# Reading an antibody interface on auxin-binding protein

A tryptophan sits in a loop of our target, an auxin-binding protein from Pseudomonadota, offering a broad aromatic surface to an antibody Fv. All structures and binding outcomes here are predictions, with no affinity measurements behind them.

Target sequence: MNSENMTVDVSPEQKSTWGNFVVRLDHGTDTLPLNKMHKCTIEIVDKEGNPVDGAMIMVDGGMPAHGHGLPTVPKVTKNLGSGKYLVEGIKFSMPGMWQLTFHIHVNDEKDVVIFNFKV

Starting Fv: VH: EVQLVESGGGLMRPGGSLKLSCAASGFTFSSYEMSWVRQTPEKRLEWVAYISPSGSSKYYADTEKGRFTISRDNAKNTLYLQLSSLKIEDTAMYYCVRGDLSEFYFPYWGQGTSVTVSS VL: DIKMTQSPSSMYASLGERVTFTCKASQDIVRLISWFQQRPGKSPKTLIYRASNLADGVPSRFSGSGSGQDYSLTISSLEYEDMGVYFCLQALSPPSTFGGGTKLELK

Modelled complex:
């Protein structure tokens, strides 16, 4: 696969890379703010479609084309129940393609999910 | 102090079987994911197999094609790798590696046990 | 499978020099990369995880950087005990795969 010939997948629903989860991300807005702190909600379901509660989640990300990470340290701040989690402290400091990655650990399972954004 | 001591290696002919063991101490074995990684005579490192802390999830490199079985006995603090249908290309130093679920890295390596397959 | 490419296969450097190792992934691995050192006659030792985090007990002269497909490991001032082979590993998806290694030799 040649990255130069691909359109980046910006879908708000992504499968995890080890196959354990499907995750939806919702910013609550159609337009992502530039260089402003904001938050989003993620919803985690397992392979059978059941909500995943009690997950430990670490957030990372950055701009792949620019070789740097996030300007902030986003975190899950609240378990909303029914597999939903509030993520706060997100900032996209310049225009371009950004990524958020969520490292998920619940019970005996680990996984990673990747979301891409045009800002 | 963390210790990982591999054993069970030896000289084998093609088609043979061998069971490697890794005795763990100095940490709560049942809380950590474990892997086997091998180093070929050409010094290439190849990930072989992974097992989750409880043993409920296992992953194998494609090159093994069902010939190897990873397992663990958490009551005995021991990790295992069953090698079957051995081939000359399975010749390597086999390392027991303790991972970290939340960090996706191999924080501690054993000293290895040598497997040689020749006719 | 995700291919990890390390080049060159070997390099020479003098004590006190700044040394940089590179690793290129065949696809974006979203900074899920680790770096390992193998001194002569020893098993590998983890230096860096998740691209830039220093493992416990590793001297601060080691650092990691990069994103997307391109990653680096740097030794700010080379010391004698740094001789050995350096490997990268992607942990994004199974099977996890290693680079071919870069051997560091002292002048």
């Amino acid at each position: 696969m040649n990255s130069e010939n691909m359109t980046v997948d910006v879908s708000p629903e992504q499968k995890s890379t080890w196959g354990n989860f499907v995750v939806r991300l919702d910013h609550g807005t159609d337009t992502l703010p530039l260089n402003k702190m904001h938050k989003c909600t993620i919803e985690i379901v397992d392979k059978e479609g059941n909500p995943v509660d009690g997950a430990m989640i670490m957030v990372d990300g950055g701009m792949p084309a620019h070789g740097h990470g996030l300007p902030t340290v986003p975190k899950v701040t609240k378990n909303l129940g029914s597999g939903k989690y509030l993520v706060e402290g997100i900032k996209f400091s310049m225009p371009g393609m950004w990524q958020l990655t969520f490292h998920i650990h619940v019970n005996d399972e680990k996984d990673v999910v990747i979301f891409n954004f045009k800002v | 102090e963390v210790q990982l001591v591999e054993s069970g290696g030896g000289l084998m002919r093609p088609g043979g079987s061998l069971k490697l063991s890794c005795a763990a101490s100095g940490f709560t074995f049942s809380s950590y994911e474990m892997s086997w990684v091998r180093q070929t005579p050409e010094k290439r490192l190849e990930w072989v197999a992974y097992i989750s802390p409880s043993g409920s999830s296992k992953y194998y490199a494609d090159t093994e094609k069902g010939r190897f079985t990873i397992s663990r006995d958490n009551a005995k603090n021991t990790l295992y790798l069953q090698l079957s249908s051995l081939k000359i290309e399975d010749t390597a130093m086999y390392y027991c590696v303790r991972g970290d679920l939340s960090e996706f890295y191999f924080p501690y390596w054993g000293q290895g046990t040598s497997v040689t397959v020749s006719s | 499978d995700i291919k990890m490419t390390q080049s060159p296969s070997s390099m020479y450097a003098s004590l006190g020099e700044r040394v940089t190792f590179t690793c290129k992934a065949s696809q974006d691995i979203v900074r899920l990369i680790s770096w390992f050192q193998q001194r002569p006659g020893k098993s590998p030792k983890t230096l860096i995880y998740r691209a830039s985090n220093l493992a416990d007990g590793v001297p601060s002269r080691f650092s990691g950087s990069g994103s997307g497909q391109d990653y680096s490991l740097t030794i700010s001032s080379l010391e004698y005990e740094d001789m050995g082979v350096y490997f990268c590993l992607q942990a994004l998806s199974p099977p996890s795969t290693f680079g071919g290694g870069t051997k560091l030799e002292l002048k």

Antibody residues carry a VH or VL label and are numbered sequentially along each chain. Unlabelled residues belong to the target.

At the start, that tryptophan, W18, meets VH Y50, VH Y59 and VL P94. CDR-H2 hydrogen-bonds to D108 and E109, while CDR-H3 and CDR-L1 cover strand residues including H103, H105 and V112. A script picks the changes, and each step is built on and compared with the best design so far.

## Step 1: What does VH S52->R + VH S57->K + VL V30->T do?

Result: The combination is predicted to be severely damaging. Originally, the CDR-H2 serines hydrogen-bond to D108 and E109, and VL V30 rests against T101 and I114. The variant cannot be placed reliably on the target, so its contacts are unknown. Long, positive side chains may simply not fit, despite their acidic neighbours.

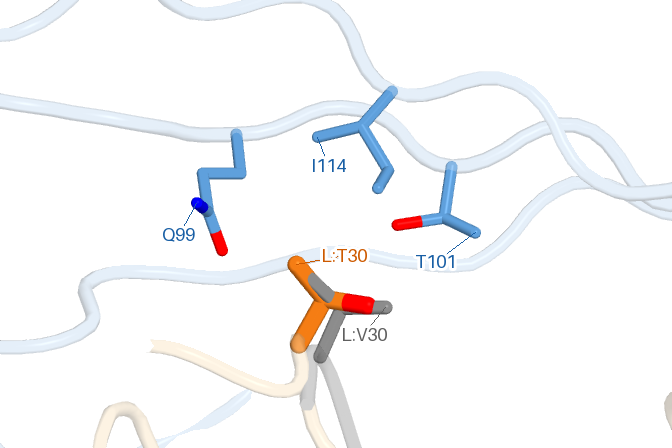
VL V30->T near target Q99, T101 and I114, with the old side chain gray, the new one orange and the target blue. Dashes in these pictures mark polar contacts in a single prediction; only those that persist from model to model count as bonds in the text.

## Step 2: How does VH S102->F + VL R31->K fare?

Result: This pair is expected to enhance affinity and is carried forward. In CDR-H3, the serine has no stable contact, whereas phenylalanine lies against M56 and H105. Neither residue at VL 31 engages steadily in this comparison, and the VL A91 backbone gains a hydrogen bond to W18. The ring is the likeliest contributor, since methionine and histidine both make good aromatic partners.

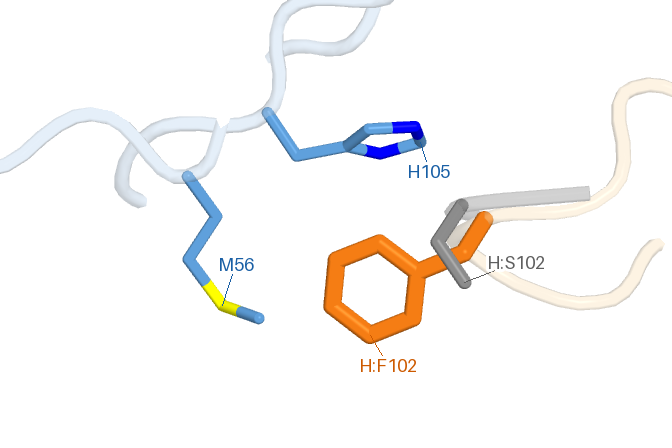
VH S102->F with target M56 and H105.

## Step 3: What about VH F104->Q + VL A91->W?

Result: Both together are predicted to be tolerated, without a gain, so neither is kept. Glutamine gives up the phenylalanine's packing on K110, D111 and V112, only grazing H103 and V112. In CDR-L3, tryptophan retains the backbone bond to W18 and adds packing there, while VH D100 gains a salt bridge to K110. Gains and losses may cancel.

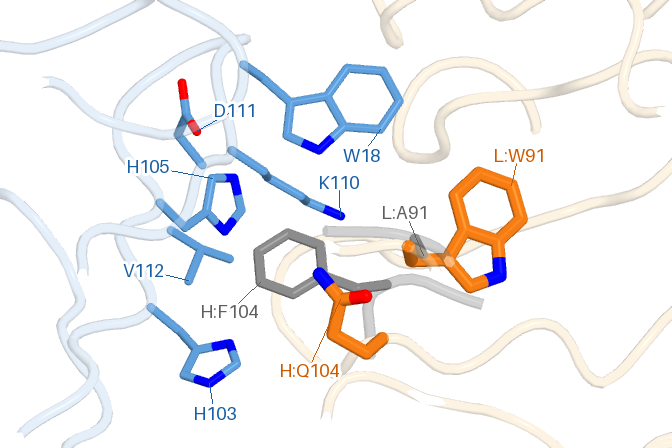
VH F104->Q + VL A91->W with target W18, H103, K110 and V112.

## Step 4: Where does VH S54->K + VL A91->S + VL P95->H lead?

Result: Predicted to be advantageous, this trio joins the best design so far. Lysine trades the serine's side-chain hydrogen bond to D108 for packing, keeping the backbone bond. VH G55 and VH S56 add backbone bonds to D108 too. VL S91 loses the bond to W18, and VL 95 stays out of steady contact. A closer wrap around D108 plausibly explains the gain, though no change is tested alone.

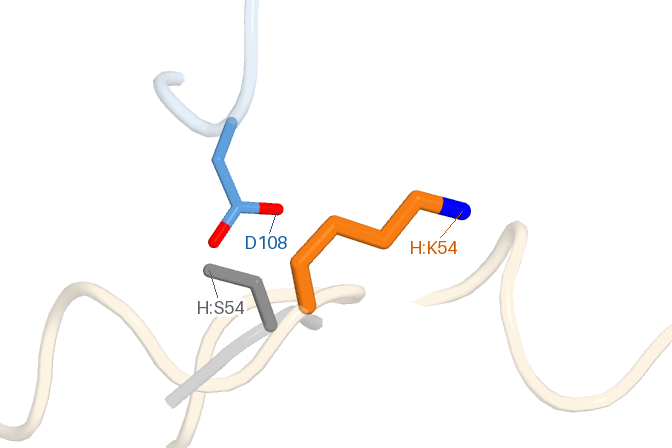
VH S54->K with target D108.

## Step 5: What comes of VH Y105->G + VL L92->Y?

Result: The pair is expected to reduce affinity and is dropped. In CDR-L3, tyrosine keeps leucine's contacts with T17, adding packing on I114 and a backbone bond to W18. VH 105 makes no steady contact either way, yet VH F102 leaves H105 and VH F104 leaves H103. Flexible glycine may loosen CDR-H3.

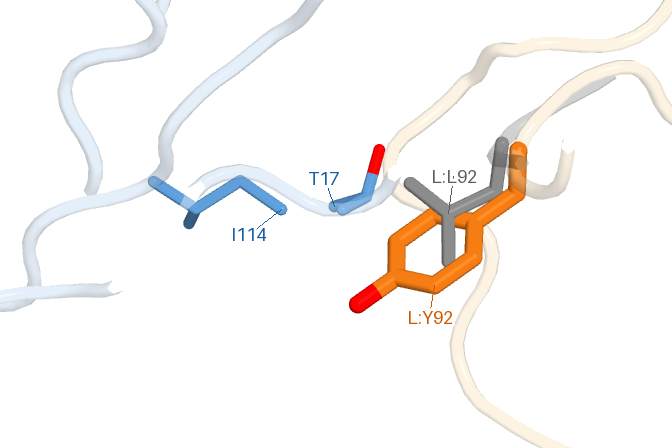
VL L92->Y with target T17 and I114.

## Step 6: And VH L101->D + VH P107->Y + VL L92->Y?

Result: This set is predicted to be harmful and is not kept. Aspartate loses the leucine's packing and backbone bond at H105, perhaps because a short, charged group covers a ring poorly. VH 107 has no steady contact before or after. VL Y92 again reaches I114, but VH F104 slips off W18 and H103.

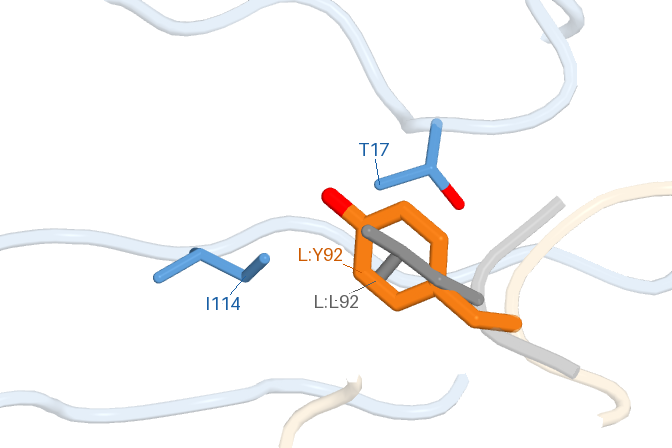
VL L92->Y with target T17 and I114.

## Step 7: What happens with VH E103->P + VL I33->V + VL L92->Y?

Result: Affinity is expected to fall, and the design is set aside. Proline touches M58 but loses the backbone bond from VH 103 to K110. Nearby backbone bonds, VH D100 to K110 and VH L101 to H105, also go. Proline's rigid ring may reshape CDR-H3. VL 33 makes no steady contact, and VL Y92 repeats its added contacts.

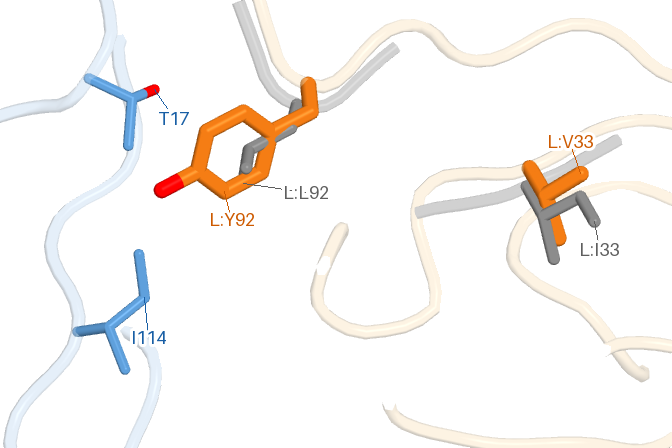
VL L92->Y + VL I33->V with target T17 and I114.

## Step 8: What does VH E103->P + VL L92->Y do as a pair?

Result: It too is predicted to be damaging and is dropped. The same three CDR-H3 backbone bonds disappear, so that loss does not require VL I33->V. Proline now only brushes M58. VL Y92 still reaches I114, but all four designs carrying it fare worse. It is never tested alone, so its share is uncertain.

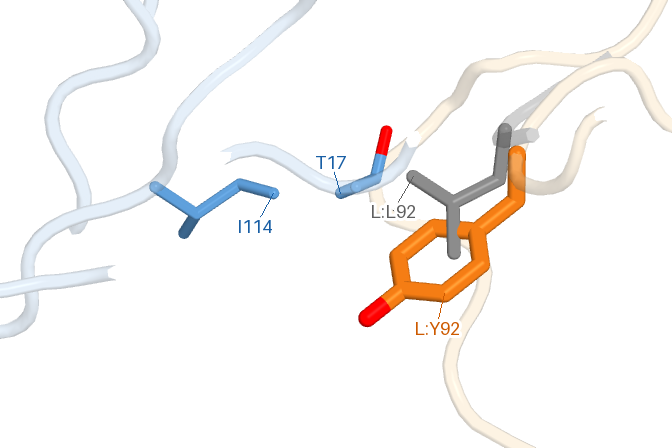
VL L92->Y with target T17 and I114.

## Step 9: How about VH Y50->V + VH E103->N?

Result: We discard this pair, which is expected to reduce affinity. Valine appears too short to replace tyrosine against W18. Asparagine makes no steady contact, and the same three backbone bonds vanish. Since this happens without proline, the glutamate itself may help hold the loop's shape.

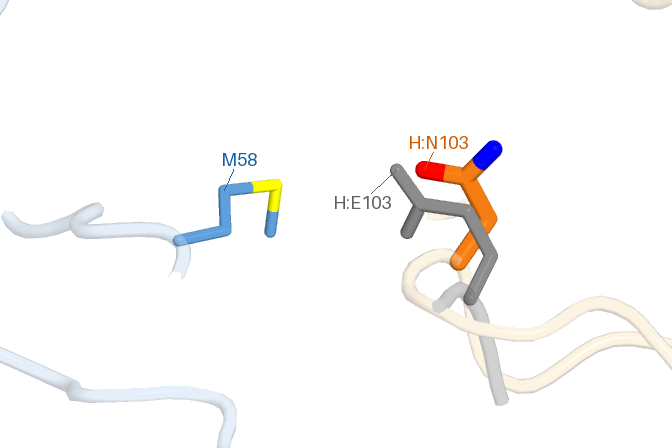
VH E103->N with target M58.

## Step 10: What follows from VH F104->W + VL S93->N?

Result: The changes are predicted to be harmless but bring no gain, and are not kept. Tryptophan preserves packing on W18, K110, D111 and V112, losing H103, so there seems to be room for a larger ring. Two backbone bonds to K110 go as VH L101 gains packing there. VL 93 only skims T17 and W18 either way.

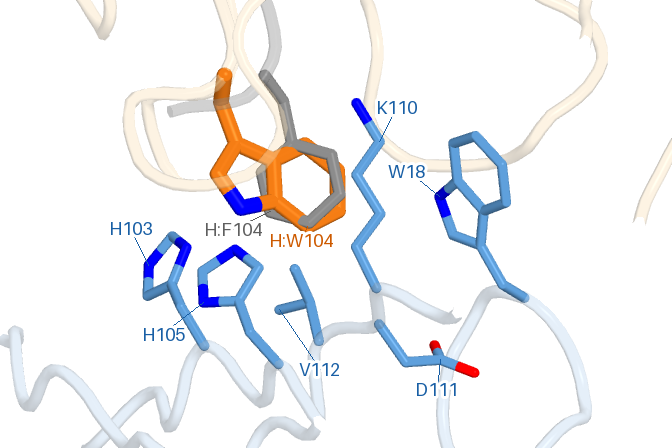
VH F104->W with target W18, H103, K110 and V112.

## Step 11: What about VH S57->G + VL D28->E + VL L32->I?

Result: Expected affinity stays about level, and the best design so far stands. Glycine loses the hydrogen bond to E109, and glutamate loses the one to Q99. In CDR-L1, isoleucine keeps V112 and adds H103. Either those bonds matter little or the extra packing compensates.

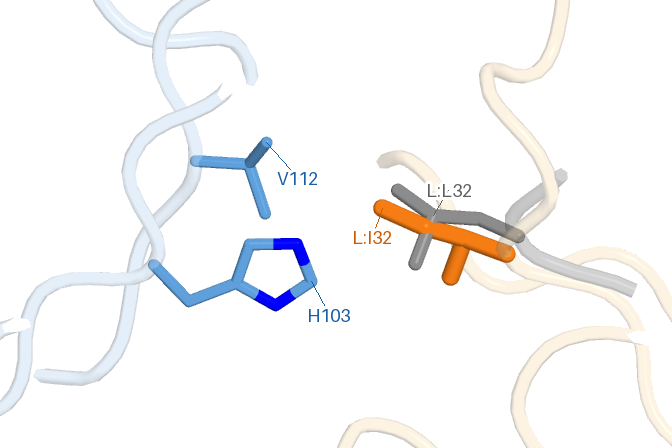
VL L32->I with target H103 and V112.

## Step 12: How does VH S56->K + VH S57->Q + VL L32->Q fare?

Result: Predicted to be strongly harmful, this set is rejected. Lysine loses the serine's side-chain bond to D108 but reaches the N107 backbone and E109. VH Q57 swaps its bond to E109 for packing and a bond to the K110 backbone. VL Q32 abandons V112, a poor partner for a polar amide, and VL K31 loses a salt bridge to D60 present in the best design so far. The contacts only partly explain so large a drop.

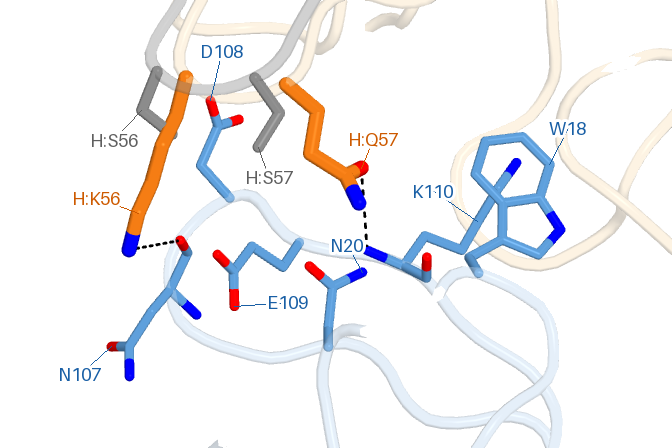
VH S56->K + VH S57->Q with target N107, D108, E109 and K110.

## Step 13: What does VH Y59->L + VH L101->I do?

Result: Modest as they look, these changes are expected to reduce affinity and are dropped. VH L59 still touches W18, though without an aromatic ring. VH I101 loses the backbone bond to H105 and barely reaches it. With aspartate also losing this contact, leucine's shape may matter as well as its hydrophobicity.

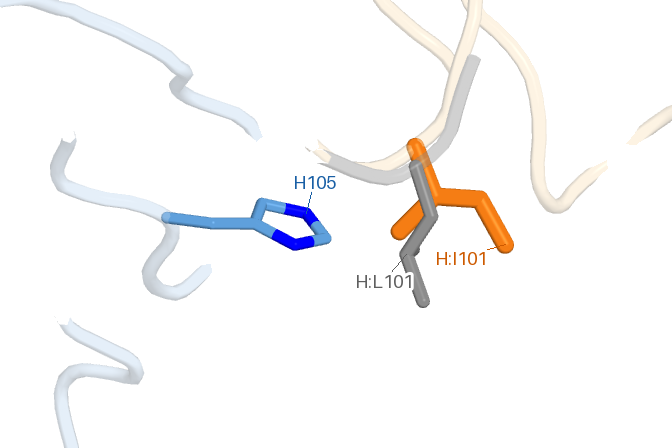
VH L101->I with target H105.

## Step 14: And VH D100->S + VL K31->Q + VL R50->M?

Result: The trio is predicted to be damaging and is left behind. Both salt bridges to D60 disappear, along with VL K31's bond to the G61 backbone. In CDR-L2, methionine contacts H103 where arginine lay on M58. VH S100 loses the backbone bond to K110, and VH F102 leaves M56. Leaving acidic D60 without a positive partner is one plausible cost.

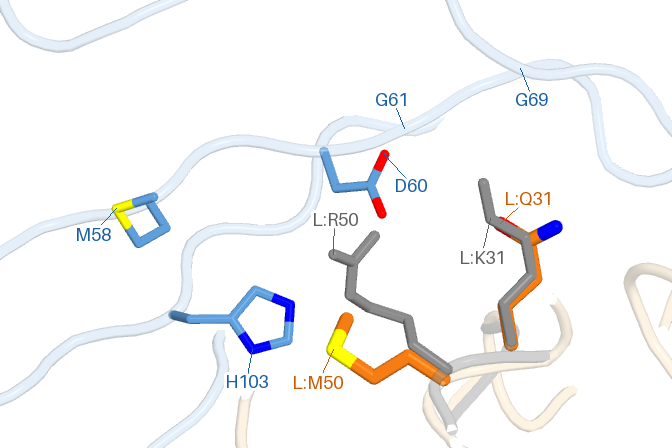
VL R50->M + VL K31->Q with target M58, D60, G61 and H103.

## Step 15: Where does VL D28->F + VL L92->I lead?

Result: Expected affinity declines, so neither change stays. Phenylalanine trades the Q99 hydrogen bond for packing on P64. Isoleucine adds a backbone bond to W18 but stops packing on T17. VL V30 also leaves T101 and VL K31 loses its D60 salt bridge, suggesting that CDR-L1 shifts.

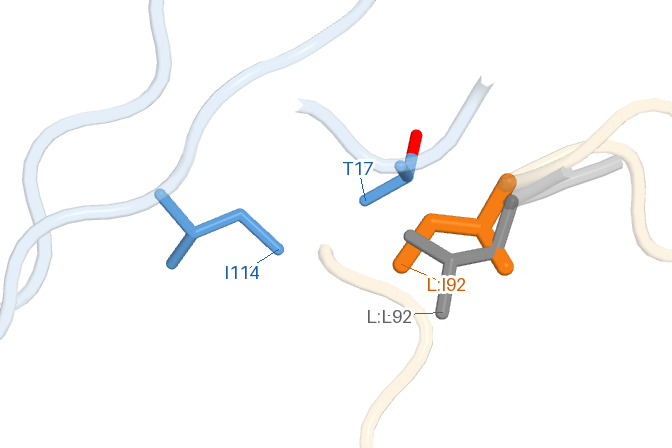
VL L92->I with target T17 and I114.

## Step 16: What comes of VL R50->L + VL S93->G?

Result: This pair is predicted to be tolerated, with no advantage, and is not adopted. Leucine loses the D60 salt bridge and only grazes M58 and H103, while VL 93 remains peripheral. VL K31 is still present and may be enough for D60. Three CDR-H3 backbone bonds also go, so their loss alone need not explain the earlier setbacks.

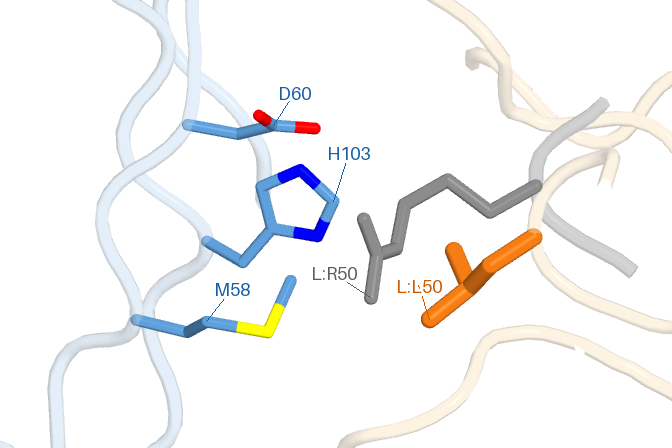
VL R50->L with target M58, D60 and H103.

## The resulting design

The overall best comes from step 4 and carries VH S54->K + VH S102->F + VL R31->K + VL A91->S + VL P95->H. It has a confidently modelled interface and is predicted to bind far better than the start.

Final Fv: VH: EVQLVESGGGLMRPGGSLKLSCAASGFTFSSYEMSWVRQTPEKRLEWVAYISPKGSSKYYADTEKGRFTISRDNAKNTLYLQLSSLKIEDTAMYYCVRGDLFEFYFPYWGQGTSVTVSS VL: DIKMTQSPSSMYASLGERVTFTCKASQDIVKLISWFQQRPGKSPKTLIYRASNLADGVPSRFSGSGSGQDYSLTISSLEYEDMGVYFCLQSLSPHSTFGGGTKLELK

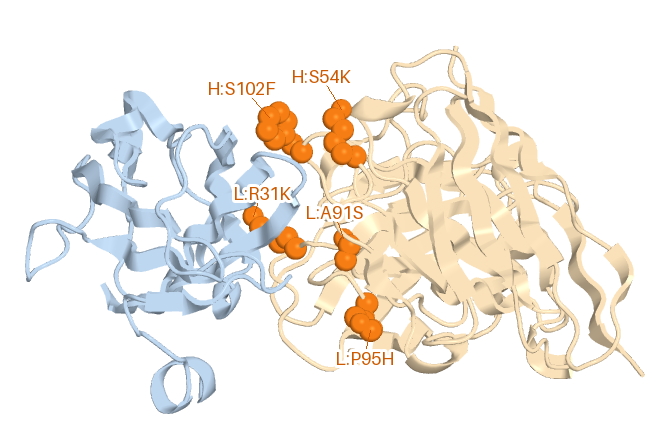
The final complex, with the target pale blue, the binder pale orange and side chains that differ from the start as orange spheres.

## What this target wants

The predictions favor aromatic and hydrophobic cover: tyrosines at VH 50 and VH 59 for W18, leucine at VH 101 and phenylalanine at VH 102 for H105 and M56, and a ring at VH 104, although that position is forgiving. On the light chain, they favor valine at VL 30 for T101 and I114, leucine or isoleucine at VL 32 for V112, and leucine at VL 92 for T17.

Around D108 and E109, they favor lysine at VH 54 with small residues at VH 52, VH 56 and VH 57. They also favor keeping VH E103 and at least one positive partner for D60.

Both of the largest predicted losses combine long side chains at those small CDR-H2 positions with a polar replacement in CDR-L1, making that the clearest pattern to avoid. Tyrosine at VL 92 and proline at VH 103 also look unpromising. Because every step combines changes, these preferences for single positions remain inferences.